Interviewer: How does a small helical binder cover an oily surface that has charged and polar groups scattered around it?

Designer: It has to fit nonpolar side chains against the oily parts while leaving the polar ones with partners or water. That is the problem on this target, a Paenibacillus protein annotated as a multidrug MFS transporter, possibly just one domain of it. Every structure and binding change here is computed, not measured.

Interviewer: The target sequence is: MIFVTVGTHEQQFNRLLSEVDRLKQEGVIRTNVVMQSGYSDYVPAACEHYRMMTPKQMEQHMKAADIVITHGGPGSIFGALKEFKIPIVVPRRVDFKEHVDMHQVEFTKHLHLKGQILPVYEIHELENNILRYEDRIRELKSGFQGRENRKAFVQELKSIVDRLLEV

The starting binder, of 83 residues, is: SNPFKEFLEENKKYIEKHPEFREINSEYMGFQLVDILEKYKEYYKKNPKERKIIREFADEFLDAYEKKGDMIKVLKKYLKKLN

The opening round puts glycine in place of the binder's Lys68, a loop residue lying against target Arg150, positive beside positive. Is predicted binding gained or reduced?

Designer: Reduced. Glycine hardly reaches Arg150. The lysine's contact may be worth more than the repulsion costs, or glycine may loosen the loop. Lys68 stays.

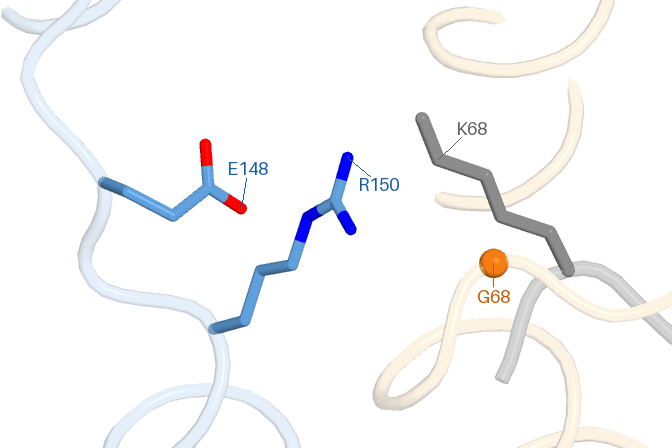
Glycine in place of Lys68 near target Glu148 and Arg150, with the old side chain gray, the new residue orange and the target's residues blue. In every panel, a dashed line is a polar contact in that particular model; some don't hold up in repeat predictions, and the text doesn't count them.

Interviewer: Next is glutamate in place of Phe21, a binder loop residue resting on target Lys82. Is modelled binding worse or better?

Designer: Better, and this becomes the baseline. Glu21 lies against target Phe78. Binder Glu27 also meets target His110, and binder Asp35 hydrogen-bonds to the backbone of target His103. The benefit probably comes from how the neighbouring helix settles, since Glu21 forms no salt bridge.

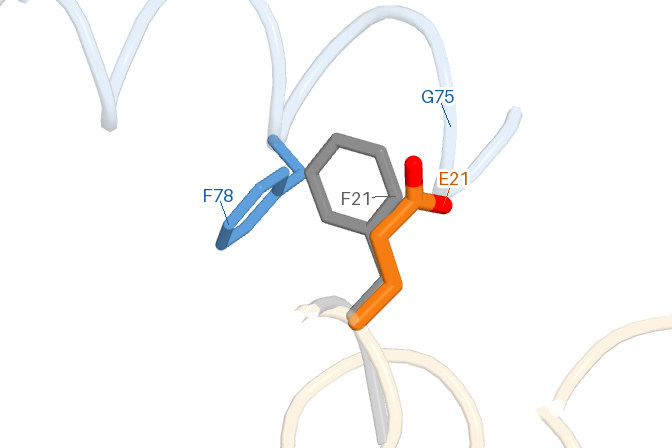
Glutamate in place of Phe21 near target Gly75 and Phe78, with the old binder overlaid on the new pose.

Interviewer: Take tyrosine in place of that Glu21, which touches Phe78. Is the predicted effect on affinity enhancing, neutral or detrimental?

Designer: Strongly detrimental. Tyrosine finds no lasting partner, binder Glu20 leaves Phe78, and binder Ile24 loses target Ile77 and Phe107. A ring here seems to favor a poorer seating.

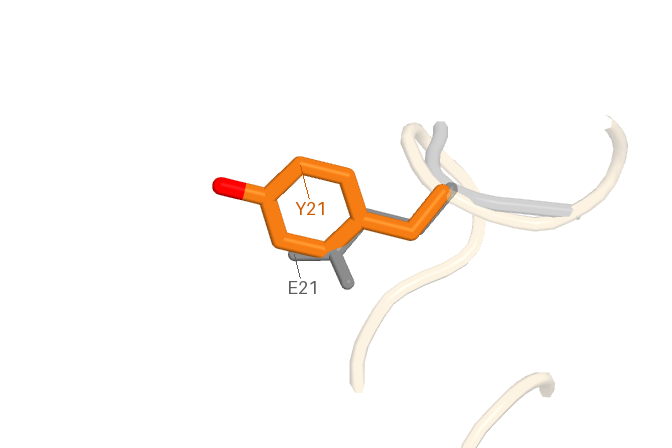
Tyrosine in place of Glu21, with the old binder overlaid on the new pose and no target residue near enough to draw.

Interviewer: Arg51, in the binder's third helix, touches the target's terminal Val167. With methionine in place of Arg51, is binding predicted to be tighter than the baseline's?

Designer: No, far weaker. Methionine lies against target Leu165, but the binder moves, and its Glu20 and Glu21 lose Phe78. Arginine's reach or charge may help hold this end in register.

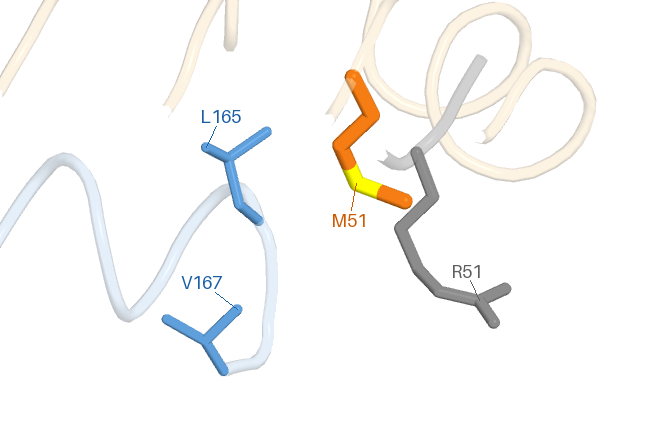
Methionine in place of Arg51, with target Leu165 and Val167.

Interviewer: Back at the Phe78 contact, is predicted binding gained or reduced with glycine in place of Glu21?

Designer: Reduced. Glycine makes no stable contact, and Glu20 and Ile24 lose the same partners as with tyrosine. So bulk alone can't explain that earlier loss, and glutamate itself seems to matter.

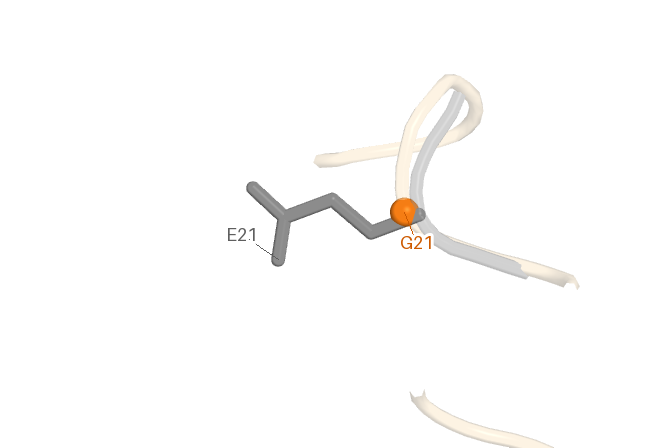
Glycine in place of Glu21, with the old binder overlaid on the new pose and no target residue within drawing range.

Interviewer: Tyr28, in the binder's second helix, touches target Pro74, His103 and Phe107, and hydrogen-bonds to His103. Is modelled binding worse or better with methionine in place of Tyr28?

Designer: Much worse. Methionine keeps Pro74 and Phe107 and adds Phe78, but loses His103. Oily contact apparently can't replace a rigid ring with a hydrogen-bonding tip.

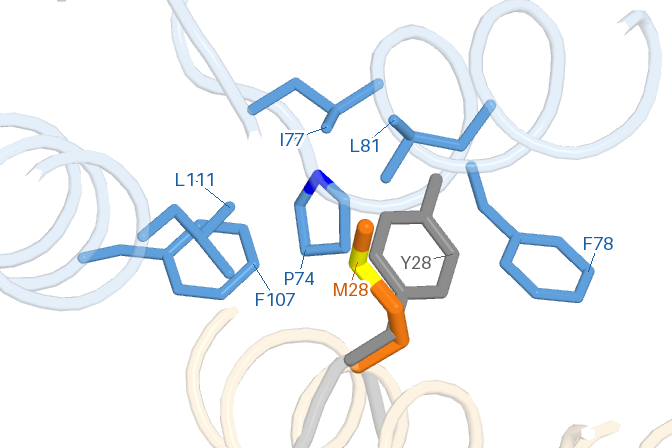
Methionine in place of Tyr28 among target Pro74, Ile77, Phe78, Leu81, Phe107 and Leu111, with the old binder overlaid on the new pose.

Interviewer: Binder Ile54, in the third helix, rests against target Leu165. How would you classify the predicted effect of alanine in place of Ile54?

Designer: Strongly detrimental. Alanine only grazes Leu165, the binder repositions, and Glu20 and Glu21 come off Phe78. Removing that bulk probably takes away a support for the whole arrangement.

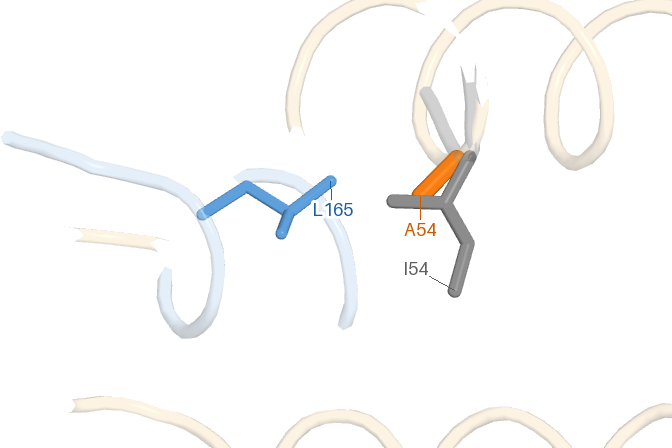
Alanine in place of Ile54 beside target Leu165, with the old binder overlaid on the new pose.

Interviewer: Gly30, in the binder's second helix, just brushes target Leu157. With isoleucine in place of Gly30, is binding predicted to be tighter?

Designer: No, weaker. Isoleucine does reach Leu157, but the binder moves, giving up its Glu20 and Glu21 contacts with Phe78 and its Ile24 contact with Ile77. The branched side chain may act as a wedge.

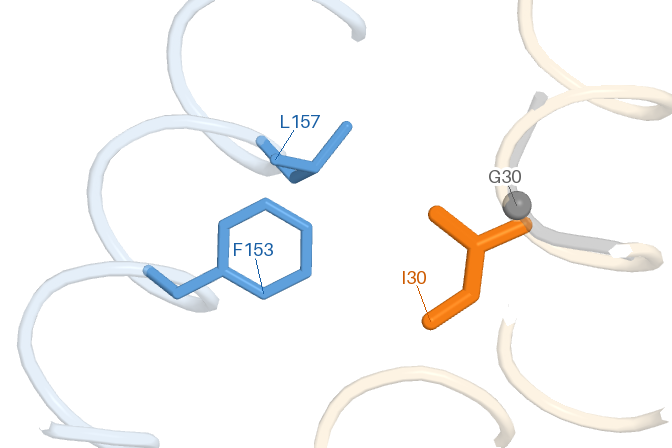
Isoleucine in place of Gly30 near target Phe153 and Leu157, with the old binder overlaid on the new pose.

Interviewer: Binder Asp35 sits near the like charge of target Asp101 and hydrogen-bonds to His103, including its backbone. Is predicted binding gained or reduced with glutamate in place of Asp35?

Designer: Reduced. Glutamate touches Pro74 and His103 without those hydrogen bonds. The bonds from Tyr28 to His103 and Glu27 to His110 go too. One extra carbon seems enough to upset this polar network.

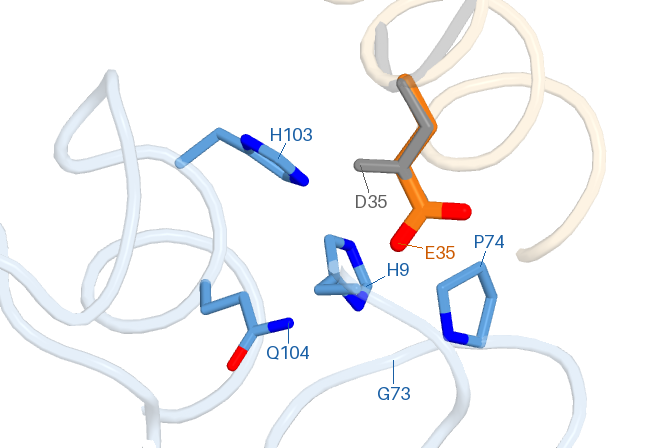
Glutamate in place of Asp35 near target His9, Gly73, Pro74, His103 and Gln104, with the old binder overlaid on the new pose.

Interviewer: Return to the ring that meets Pro74, His103 and Phe107. Is modelled binding worse or better with isoleucine in place of Tyr28?

Designer: Worse, though less so than with methionine. Isoleucine touches only Phe78, and the binder sits differently. Neither substitute bonds to His103, which supports a role for tyrosine's hydroxyl without separating it from the ring's.

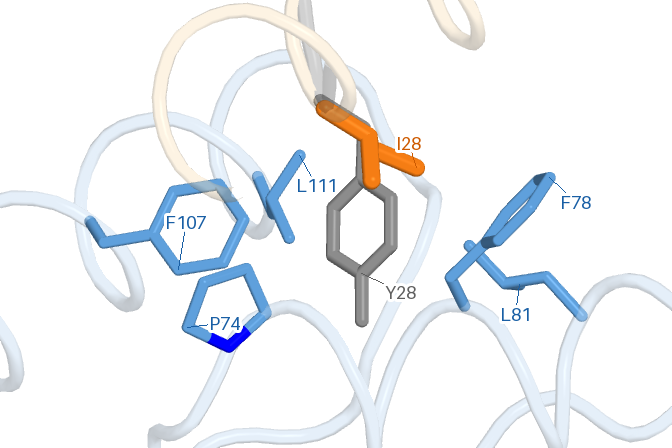
Isoleucine in place of Tyr28 among target Pro74, Phe78, Leu81, Phe107 and Leu111, with the old binder overlaid on the new pose.

Interviewer: Now valine in place of Ile54, the residue against Leu165. Is the predicted effect enhancing, neutral or detrimental?

Designer: Strongly detrimental. Valine is only one carbon smaller, yet it scarcely reaches Leu165, and the distant Phe78 contacts of Glu20 and Glu21 disappear. As with alanine, size seems to matter.

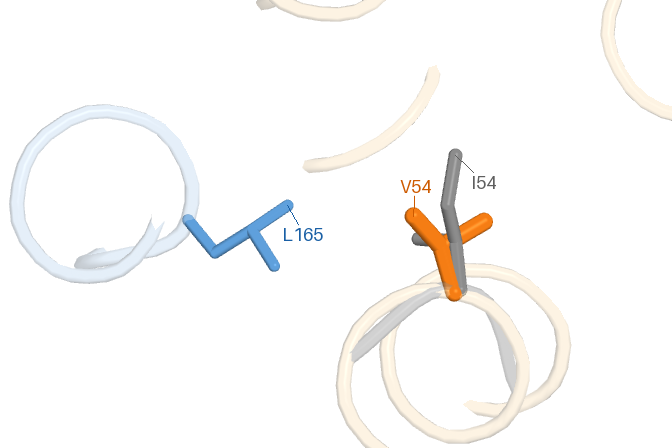
Valine in place of Ile54 beside target Leu165, with the old binder overlaid on the new pose.

Interviewer: Glu38, in the binder's second helix, lies against target Leu164. With lysine in place of Glu38, is binding predicted to be tighter?

Designer: Yes, tighter, and the mutation joins Glu21 in the baseline. Lysine touches the same leucine, so the contacts don't explain the gain. Its longer hydrocarbon stem or reversed charge might contribute.

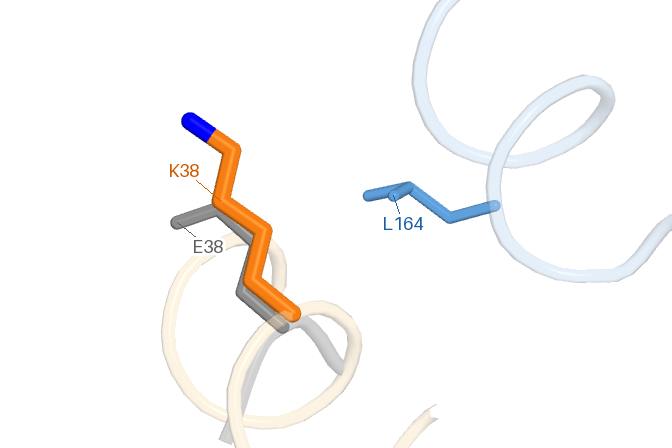
Lysine in place of Glu38, with target Leu164.

Interviewer: Phe61, in the binder's third helix, has no consistent contact with the target. Is predicted binding gained or reduced with tyrosine in place of Phe61?

Designer: Gained, so this is carried forward too. Tyrosine reaches target Leu157, perhaps because its hydroxyl extends the side chain. A few contacts lapse, including Ile54's with Leu165, so that isoleucine may matter partly for the binder's own structure.

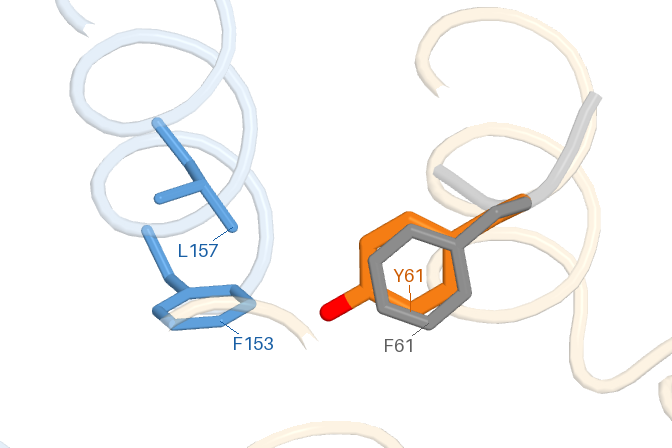
Tyrosine in place of Phe61, with target Phe153 and Leu157.

Interviewer: In this baseline Glu21 still touches Phe78. Is modelled binding worse or better with serine in place of Glu21?

Designer: Worse. Serine hydrogen-bonds to the backbone of target Lys82, but the binder slides, and Ile24 trades Pro74 and Ile77 for Leu81. The new bond apparently doesn't repay the displacement.

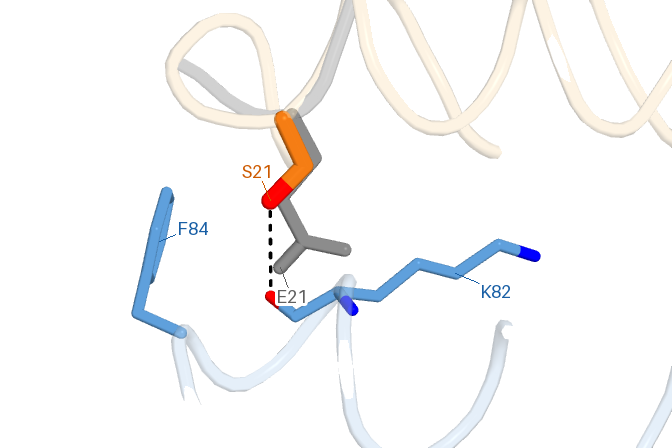
Serine in place of Glu21 near target Lys82 and Phe84, with the old binder overlaid on the new pose.

Interviewer: Its loop neighbour also rests on Phe78. How would you classify the predicted effect of arginine in place of Glu20?

Designer: Strongly detrimental. Arginine finds no steady partner, the binder shifts, and Glu21 loses Phe78 as well. A positive charge may be unwelcome with target Lys82 in the vicinity, though the contacts don't establish that.

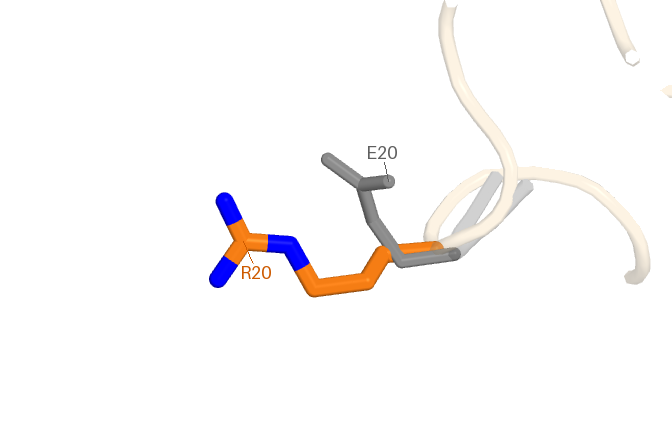
Arginine in place of Glu20, with the old binder overlaid on the new pose and no target residue close enough to show.

Interviewer: Phe31, in the binder's second helix, touches target His103, Glu106, Phe107, His110 and Phe153. With leucine in place of Phe31, is binding predicted to be tighter?

Designer: No, far weaker. Leucine keeps only Glu106 and Phe107, and Tyr28 loses its bond to His103. A new salt bridge from binder Asp59 to target Lys158 doesn't compensate. This pocket appears to need a broad, flat ring.

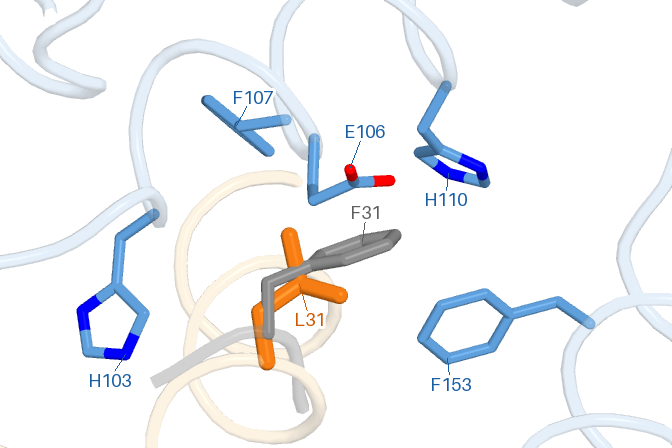
Leucine in place of Phe31, with target His103, Glu106, Phe107, His110 and Phe153.

Interviewer: Which design comes out best overall?

Designer: The one with glutamate in place of Phe21, lysine in place of Glu38 and tyrosine in place of Phe61. It is predicted to bind far better than the start, with a confidently modelled interface.

Its sequence is: SNPFKEFLEENKKYIEKHPEEREINSEYMGFQLVDILKKYKEYYKKNPKERKIIREFADEYLDAYEKKGDMIKVLKKYLKKLN

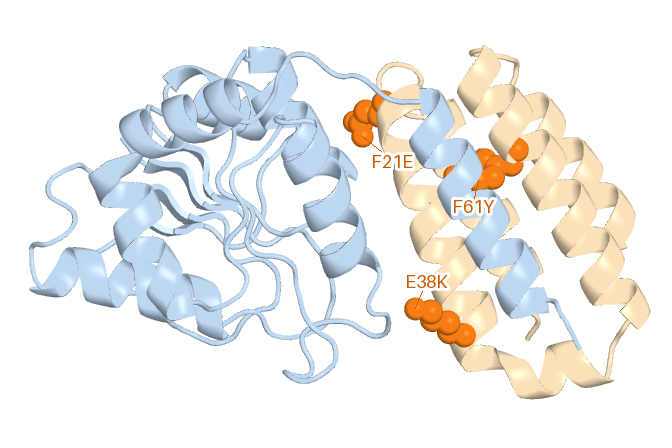
The final complex, with the target pale blue, the binder pale orange and the side chains that differ from the start as orange spheres.

Interviewer: What does this target want from a binder?

Designer: The predictions favor an aromatic centre, with binder Phe31 among the target's rings and Tyr28 bonded to His103. Beside them, a short acid, Asp35, bonds to the target backbone, and Glu27 pairs with Lys114. At one end, Glu20, Glu21 and Ile24 cover Phe78, an arrangement that many of the poorer variants disturb.

Along the target's last helix, they favor nonpolar contact from binder Val34, Leu37, Leu62 and Tyr65, although those positions go untested. They also favor tyrosine at 61, a full-sized isoleucine at 54, and long basic side chains at 38, 51 and 68.

They argue against replacing the central rings with aliphatic side chains, lengthening Asp35, shrinking Ile54, crowding position 30 or giving up the loop glutamates. In these models, a new local contact seldom pays if it unseats the rest of the binder.